The target is a transcription elongation factor from Thermoprotei.

Target sequence: MGRRKKRRKIQKRVVRIPSVFQCPNCGSVSLSVEFSKADEPGYKTARISCGRCGLRAEYPSPVPDLYQAVDVYNKFIDLFEEGRIQVTFEKPSTGEGAAEEAGESGEGS

Starting antibody Fv, with heavy (HC) and light (LC) chains each numbered sequentially: VH: QVQLVQSGAEVKKPGASVKVSCKASGYNSYIPKLNWVRQAPGQGLEWMGWIRTIRDRTDYAQKVQGRVTMTADTSTSTAYMDLRSLRSDDTAVYYCARRIVDGKRGVIAVWGQGTTVTVSS VL: DIVMTQTPLSLSVTPGQPASISCKSSQSLLDSNGYNYLYWYLQKPGQPPQLLIYEASNRFSGVPDRFSGSGSGTDFTLKISRVEAEDVGIYYCMQTDTSPYTFGQGTKVEIK

Predicted starting complex, target first:
């Protein structure tokens, strides 16, 4: 479930359930997509990371705020499987905070 | 570090089928997307297609479309290429090949040793 | 289909001398990010192809620096600065810009 323009009123931390996907590099269901603010209004940036094999990628362009993690994932696997996206590897996380923010440190090109 | 090991040579008659296996071993034996390439005796390399294990997608070269099925069993790290209705011009060495990451890019660098398939009457 | 045309088809080289192989594609292999989807492989006798160069100019890890690739768009060149006996075999270019992936015809390199 991606970010919405409307904010929920719930006082407790509204947890957007992290979407975890099968990694195209290692096959583990450990791949997550993290969104961050973009400079352009109405857009956000996306970073992809795998908690098992350490794969990191930055999605090549900002995406509209309405994009969900699955939309980025679908495009990422096509780019990755065609060799059209730069990737890096970081040490796999040993923490099991996969239900929280994915790492902020993706280092794509 | 990852290696691809293919099944042994096959001799078939026209009209038969052949199923070539390709097993990944070593570090990161997952098979994300596997290409199949063949080479007829004294000829160049010919791409036959690929299988992508996520969502079981395939893309086949037109020349073999309708006669080929590519599958994978992730539990055994083994992919298969099944070629049916064999003809003498299917005689070739069949290779599997996959991407690995070098620097920042996925590159098709790991090849199996090849499987010779001979189709003769 | 993208047609890949290699020249020459055969090359006889004195050991220690340079060699140059051309590959021309029928369509541009260059993407909007400046990457060319062009590979160079060497197939030694009795062996599967081995990767030398990817993205037209990037040397694969472990490949000696006497191998270099250049070119962009439709015209690509593989150079061997000093040919050694272990370099004999058939060299192929391959494009992965557009399915189906296609290879050049191959260039056989021999030591004379």
């Amino acid at each position: 479930m991606g970010r919405r323009k409307k904010r929920r009123k719930i006082q407790k931390r509204v947890v957007r359930i992290p979407s975890v996907f099968q990694c195209p590099n290692c096959g583990s269901v450990s791949l997550s997509v993290e969104f961050s603010k973009a400079d352009e209004p109405g857009y956000k940036t996306a970073r992809i990371s795998c908690g098992r094999c350490g794969l990191r990628a930055e999605y090549p362009s900002p995406v509209p705020d309405l994009y969900q993690a699955v939309d980025v994932y679908n495009k990422f696997i096509d780019l990755f499987e065609e060799g059209r996206i730069q990737v890096t590897f970081e040490k796999p996380s040993t923490g099991e905070g996969a239900a929280e923010e994915a790492g902020e440190s993706g280092e794509g090109s | 570090q990852v290696q691809l090991v293919q099944s042994g040579a096959e001799v078939k008659k026209p009209g038969a089928s052949v199923k070539v296996s390709c097993k990944a071993s070593g570090y990161n034996s997952y098979i994300p997307k596997l290409n199949w390439v063949r080479q007829a005796p004294g000829q160049g390399l010919e791409w036959m297609g690929w299988i992508r294990t996520i969502r079981d997608r395939t893309d086949y070269a037109q020349k073999v479309q309708g006669r080929v099925t590519m599958t994978a069993d992730t539990s055994t790290s083994t992919a298969y290429m099944d070629l049916r209705s064999l003809r003498s011009d299917d005689t070739a060495v069949y290779y599997c090949a996959r991407r690995i990451v070098d620097g920042k890019r996925g590159v098709i660098a790991v090849w199996g040793q090849g499987t010779t398939v001979t189709v003769s009457s | 289909d993208i047609v890949m045309t290699q020249t020459p088809l055969s090359l006889s080289v004195t050991p220690g001398q340079p060699a140059s192989i051309s590959c021309k594609s029928s369509q541009s292999l260059l993407d909007s990010n400046g990457y060319n989807y062009l590979y160079w492989y060497l197939q030694k006798p009795g062996q599967p192809p081995q990767l030398l160069i990817y993205e037209a100019s990037n040397r694969f890890s472990g490949v000696p620096d006497r191998f270099s690739g250049s070119g962009s768009g439709t015209d690509f060149t593989l150079k061997i600065s000093r040919v050694e006996a272990e370099d004999v075999g058939i060299y192929y270019c391959m494009q992965t810009d557009t399915s189906p992936y296609t290879f050049g015809q191959g260039t056989k390199v021999e030591i004379k």

All structures and effects described here are predictions from a structural model, plausible but untested by experiment.

## Mutant 1: HC position 30

HC Tyr30, which lies against the target loop from Pro24 to Gly27, is mutated to Ala. Relative to the starting design, the initial reference, this is predicted to diminish binding greatly. No reliable complex is obtained, suggesting that a methyl group cannot replace the ring's broad contact.

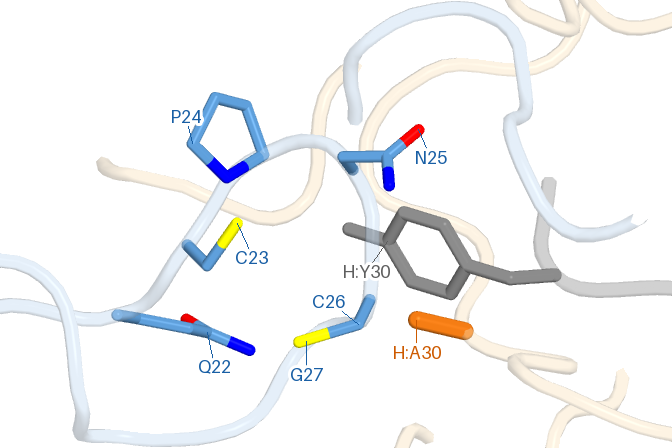
HC Tyr30 to Ala beside target Gln22 to Gly27, with the old side chain gray, the new one orange and the target blue. In every panel, a dashed line is a polar contact in that particular model; only those that persist from model to model count as bonds in the text.

## Mutant 2: HC positions 30, 55 and 101

HC Tyr30 to Phe is combined with HC Arg55 to Trp and HC Val101 to Thr. In the reference, the arginine hydrogen-bonds to target Asn74, and the valine touches target Phe80, Val87 and Phe89. The calculation strongly disfavors this mutant. Its placement on the target is uncertain, and no single mutation can be blamed.

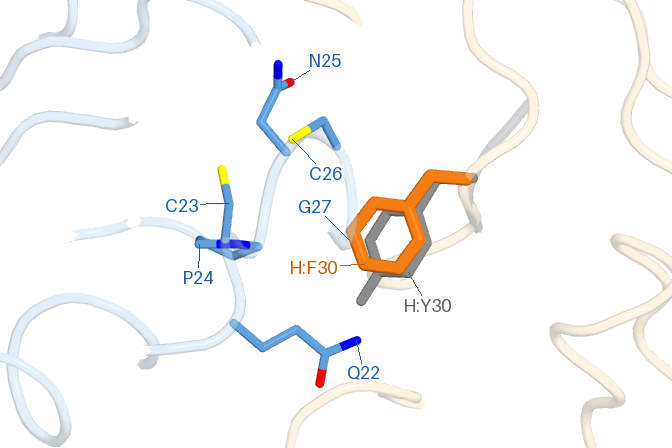
HC Tyr30 to Phe, superimposed on the reference pose, near target Gln22 to Gly27.

## Mutant 3: HC positions 54 and 105

The mutations are HC Ile54 to Pro and HC Arg105 to Tyr. The isoleucine contacts target Gln22 and Pro24, while the arginine lies along target Arg84 and Gln86 and hydrogen-bonds to the Gly83 backbone. The pair is expected to reduce affinity sharply. Without a dependable structure, loop distortion by proline and loss of the arginine's contacts both remain possible causes.

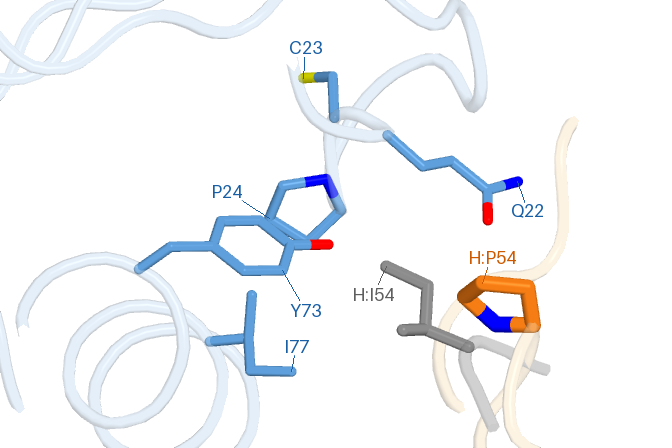
HC Ile54 to Pro, superimposed on the reference pose, near target Gln22, Pro24, Tyr73 and Ile77.

## Mutant 4: HC position 30, LC positions 35 and 96

HC Tyr30 to Asn accompanies LC Tyr35 to Arg and LC Thr96 to Gly. The LC tyrosine hydrogen-bonds to target Gln86, and the threonine grazes target Arg84. The set is heavily disfavored by the calculation, and no convincing binding mode emerges. Losing the HC Tyr30 ring may be enough, as in mutant 1.

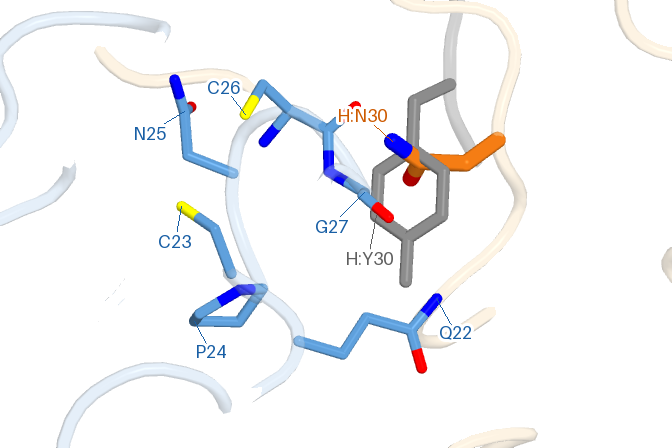
HC Tyr30 to Asn beside target Gln22 to Gly27.

## Mutant 5: HC position 106

HC Gly106, in marginal contact with target Gly83, is mutated to Ile. This is predicted to boost binding greatly, and the mutant becomes the reference. The isoleucine rests against target Phe80, Gly83 and Val87, although HC Arg105 loses its packing with target Arg84. The gain probably comes from burying a nonpolar patch that glycine leaves uncovered.

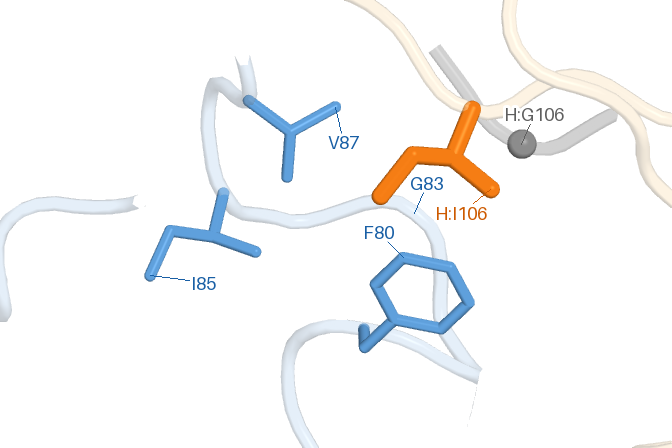
HC Gly106 to Ile among target Phe80, Gly83, Ile85 and Val87.

## Mutant 6: HC positions 27, 28 and 30

This mutant carries HC Tyr27 to Phe, HC Asn28 to Arg and HC Tyr30 to Arg. The first residue has no stable target contact, the second hydrogen-bonds to the target Asn25 backbone, and the third covers target Pro24, Cys26 and Gly27. Together the mutations are expected to reduce affinity substantially.

The binder shifts, and HC Arg28 only brushes the target's C-terminal tail. HC Arg30 hydrogen-bonds to the target Cys26 backbone but leaves Pro24, so the new bond seems insufficient to offset the lost contacts.

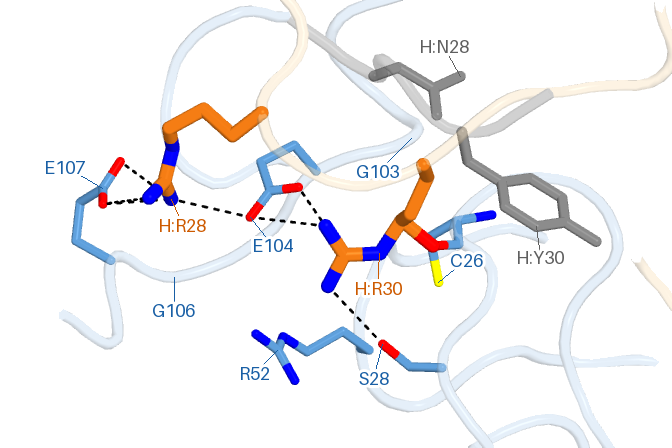
HC Tyr30 to Arg and HC Asn28 to Arg, with target Cys26, Ser28, Glu104 and Glu107.

## Mutant 7: HC positions 27 and 104

HC Tyr27 to Glu is paired with HC Lys104 to Leu. The lysine lies against target Gln86 and Thr88 and shares a main-chain hydrogen bond with target Val87. The calculation disfavors the pair. Leucine keeps that bond but loses target Thr88, and HC Asn28 releases the target Asn25 backbone. Either mutation could be responsible, although the glutamate makes no lasting contact.

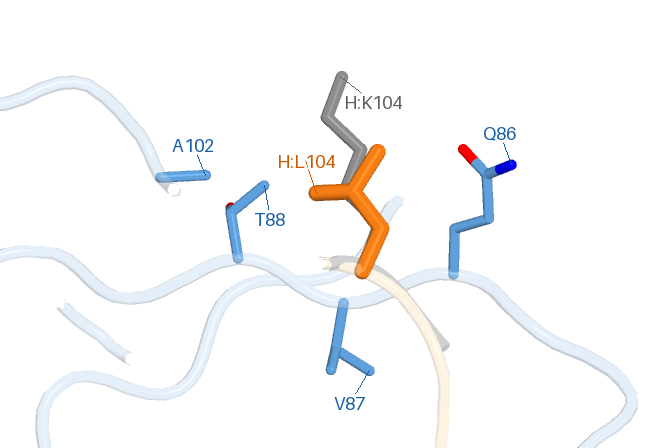
HC Lys104 to Leu alongside target Gln86, Val87 and Thr88.

## Mutant 8: HC positions 54 and 106

HC Ile54 to Phe alters a contact with target Gln22, Pro24 and Ile77, while HC Ile106 to Pro alters one with target Phe80, Gly83 and Val87. Predicted binding is essentially unchanged, and the reference is retained. Phenylalanine meets Tyr73 and Ile77 on the target helix, and proline keeps target Phe80 and Gly83. Gains elsewhere, including HC Val101 against target Phe80, may balance the losses.

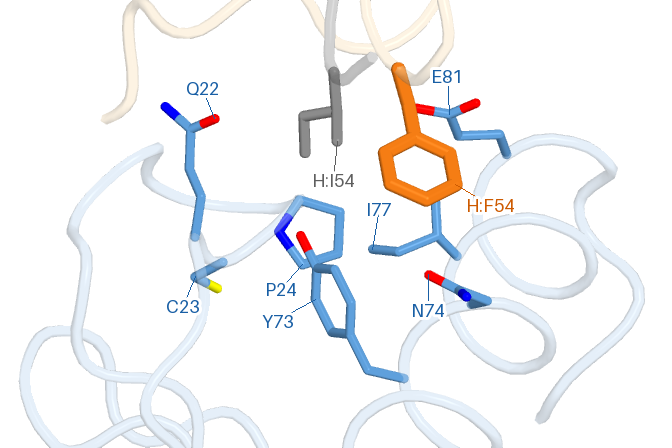
HC Ile54 to Phe near target Gln22, Pro24, Tyr73 and Ile77.

## Mutant 9: HC positions 33 and 101

HC Lys33 to Asp comes with HC Val101 to Glu. The lysine touches target Glu81 and hydrogen-bonds to its backbone, and the valine contacts target Val87 and Phe89. These mutations are predicted to diminish binding severely.

Aspartate makes no stable contact, and glutamate retains only target Phe89. Although HC Arg55 and Arg57 gain salt bridges to target Glu81, carboxylates are probably ill suited to both the acidic helix and the nonpolar patch.

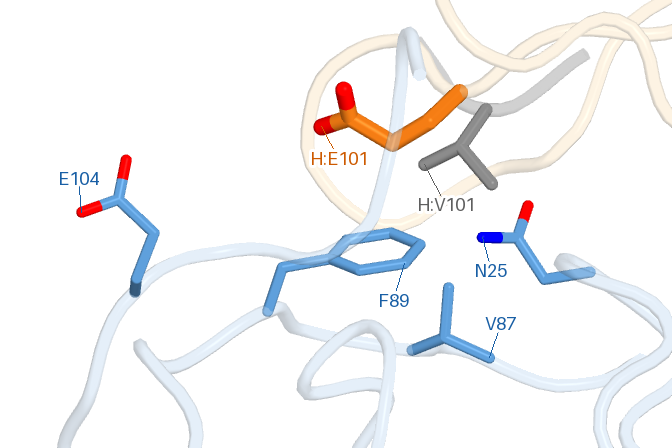
HC Val101 to Glu near target Val87 and Phe89.

## Mutant 10: HC positions 33 and 101 again

The same contacts are altered by HC Lys33 to His and HC Val101 to Ser. This combination is expected to reduce affinity. Histidine touches target Glu81 without the backbone hydrogen bond, and serine keeps target Phe89 but loses Val87. Both losses plausibly contribute.

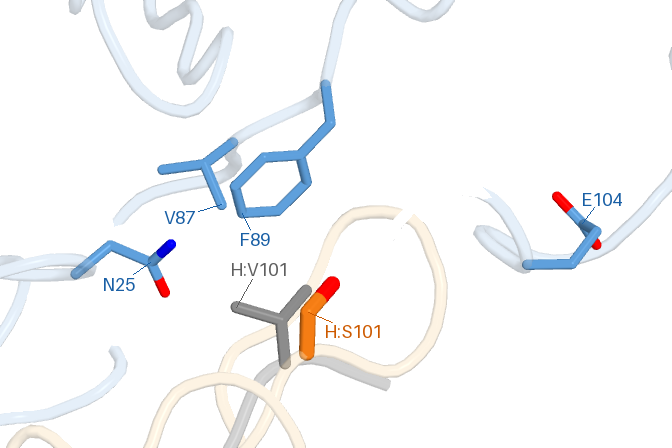
HC Val101 to Ser near target Val87 and Phe89.

## Mutant 11: HC position 104, LC position 37

HC Lys104 to Thr changes the residue beside target Gln86 and Thr88, and LC Tyr37 to Trp enlarges a ring resting on target Arg84. The mutant is favored by the calculation and becomes the reference.

Threonine preserves the main-chain bond to target Val87 without the lysine's packing. Tryptophan spans target Gly83 and Arg84, and HC Arg99 gains packing against target Glu81. The broader ring may supply the benefit, but its effect is not isolated.

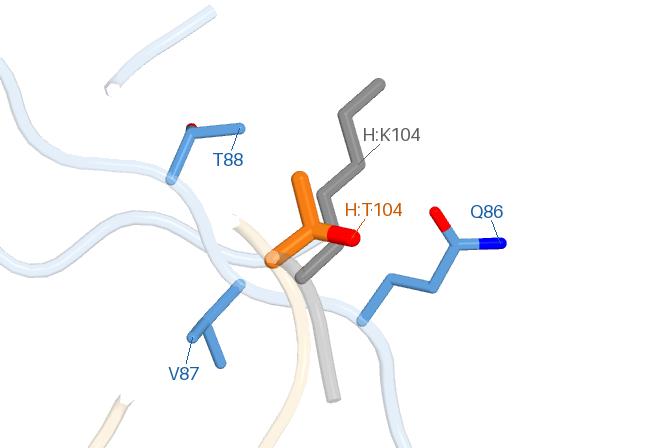
HC Lys104 to Thr alongside target Gln86, Val87 and Thr88.

## Mutant 12: HC position 106

HC Ile106 to Val shortens the side chain covering target Phe80, Gly83 and Val87. The change is predicted to diminish binding. Of those partners valine reaches only Phe80, whereas proline in mutant 8 also holds Gly83, which suggests that coverage of this patch matters.

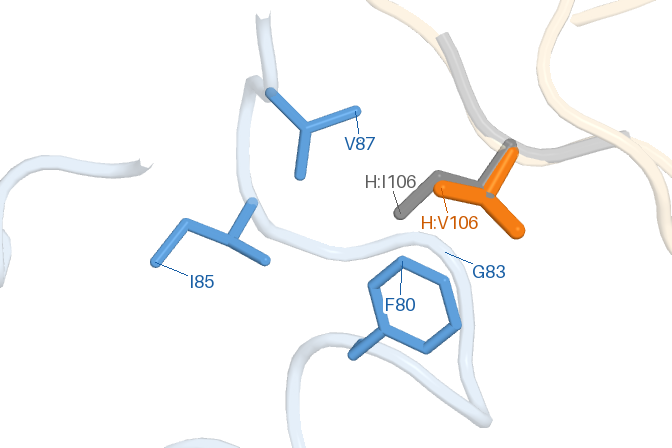
HC Ile106 to Val among target Phe80, Gly83, Ile85 and Val87.

## Mutant 13: HC positions 32 and 99, LC position 35

The mutations are HC Pro32 to Ser, HC Arg99 to Pro and LC Tyr35 to Ser. The original proline skims target Pro24, the arginine bonds to the target Glu81 backbone and forms a salt bridge with Glu82, and the tyrosine hydrogen-bonds to target Gln86. Expected to enhance affinity, this mutant becomes the reference.

HC Ser32 hydrogen-bonds to the target Pro24 backbone, while the other two new residues make no persistent contact. The binder shifts: HC Tyr30 bonds to target Gln22, and HC Arg52 trades target Asp78 for Glu82. These gains may outweigh the lost bonds, but the credit cannot be divided among the mutations.

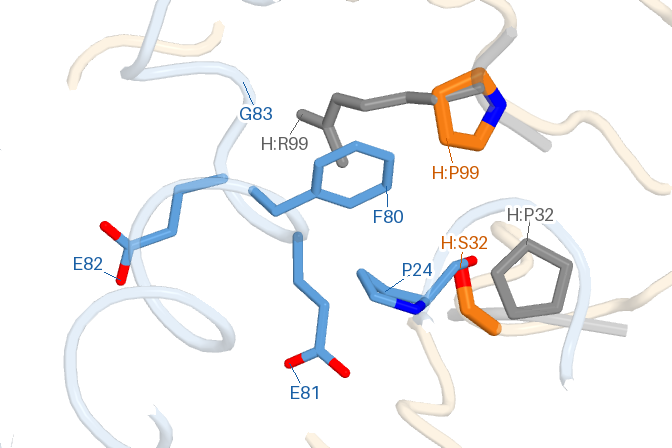
HC Arg99 to Pro and HC Pro32 to Ser, with target Pro24 and Phe80 to Gly83.

## Mutant 14: HC positions 53, 54 and 101

HC Thr53 to Lys joins HC Ile54 to Lys and HC Val101 to Phe. The threonine scarcely reaches target Glu81, the isoleucine contacts target Gln22 and Pro24, and the valine meets target Val87 and Phe89. The calculation strongly disfavors the combination. No trustworthy pose results, so crowding by phenylalanine and burial of charge are only conjectures.

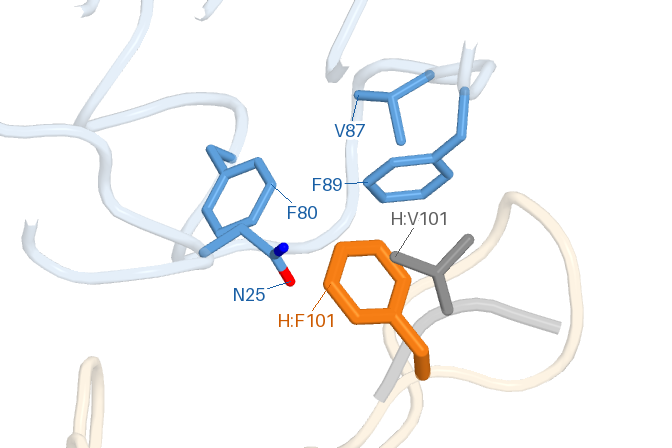
HC Val101 to Phe near target Asn25, Phe80, Val87 and Phe89.

## Requirements of the target

Mutant 13 ranks highest and is predicted to bind far better than the starting design. It carries HC Pro32 to Ser, Arg99 to Pro, Lys104 to Thr and Gly106 to Ile, with LC Tyr35 to Ser and Tyr37 to Trp.

Final sequence: VH: QVQLVQSGAEVKKPGASVKVSCKASGYNSYISKLNWVRQAPGQGLEWMGWIRTIRDRTDYAQKVQGRVTMTADTSTSTAYMDLRSLRSDDTAVYYCARPIVDGTRIVIAVWGQGTTVTVSS VL: DIVMTQTPLSLSVTPGQPASISCKSSQSLLDSNGSNWLYWYLQKPGQPPQLLIYEASNRFSGVPDRFSGSGSGTDFTLKISRVEAEDVGIYYCMQTDTSPYTFGQGTKVEIK

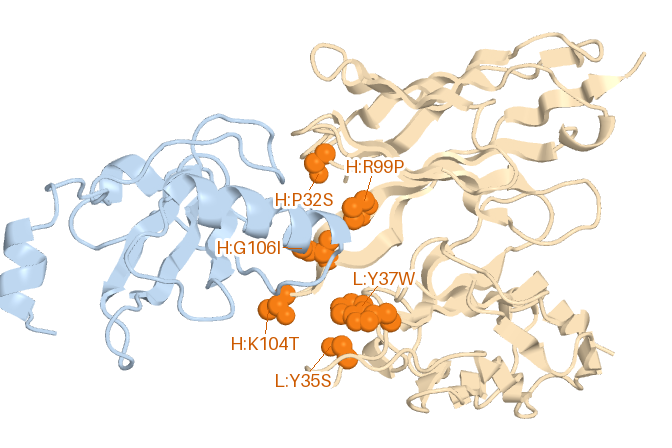
The final complex, with the target pale blue, the binder pale orange and the mutated side chains as orange spheres.

The predictions favor aliphatic cover for target Phe80, Gly83, Val87 and Phe89, provided by isoleucine at HC 106 and valine at HC 101. They also favor tyrosine at HC 30 against the target loop from Pro24 to Gly27. Only HC 30 and 106 are supported by single mutations.

In the preferred design, basic HC Lys33, Arg52 and Arg55 face the target's acidic helix, nonpolar HC Ile54 meets target Pro24, and the HC 104 backbone pairs with target Val87. A small hydrogen-bonding residue at HC 32 and a broad aromatic at LC 37 are favored within their respective combinations.

The calculation argues against removing the HC 30 ring or shortening HC 106 to valine or glycine. It also disfavors every tested combination that replaces HC Lys33 or puts a polar, charged or bulky side chain at HC 101.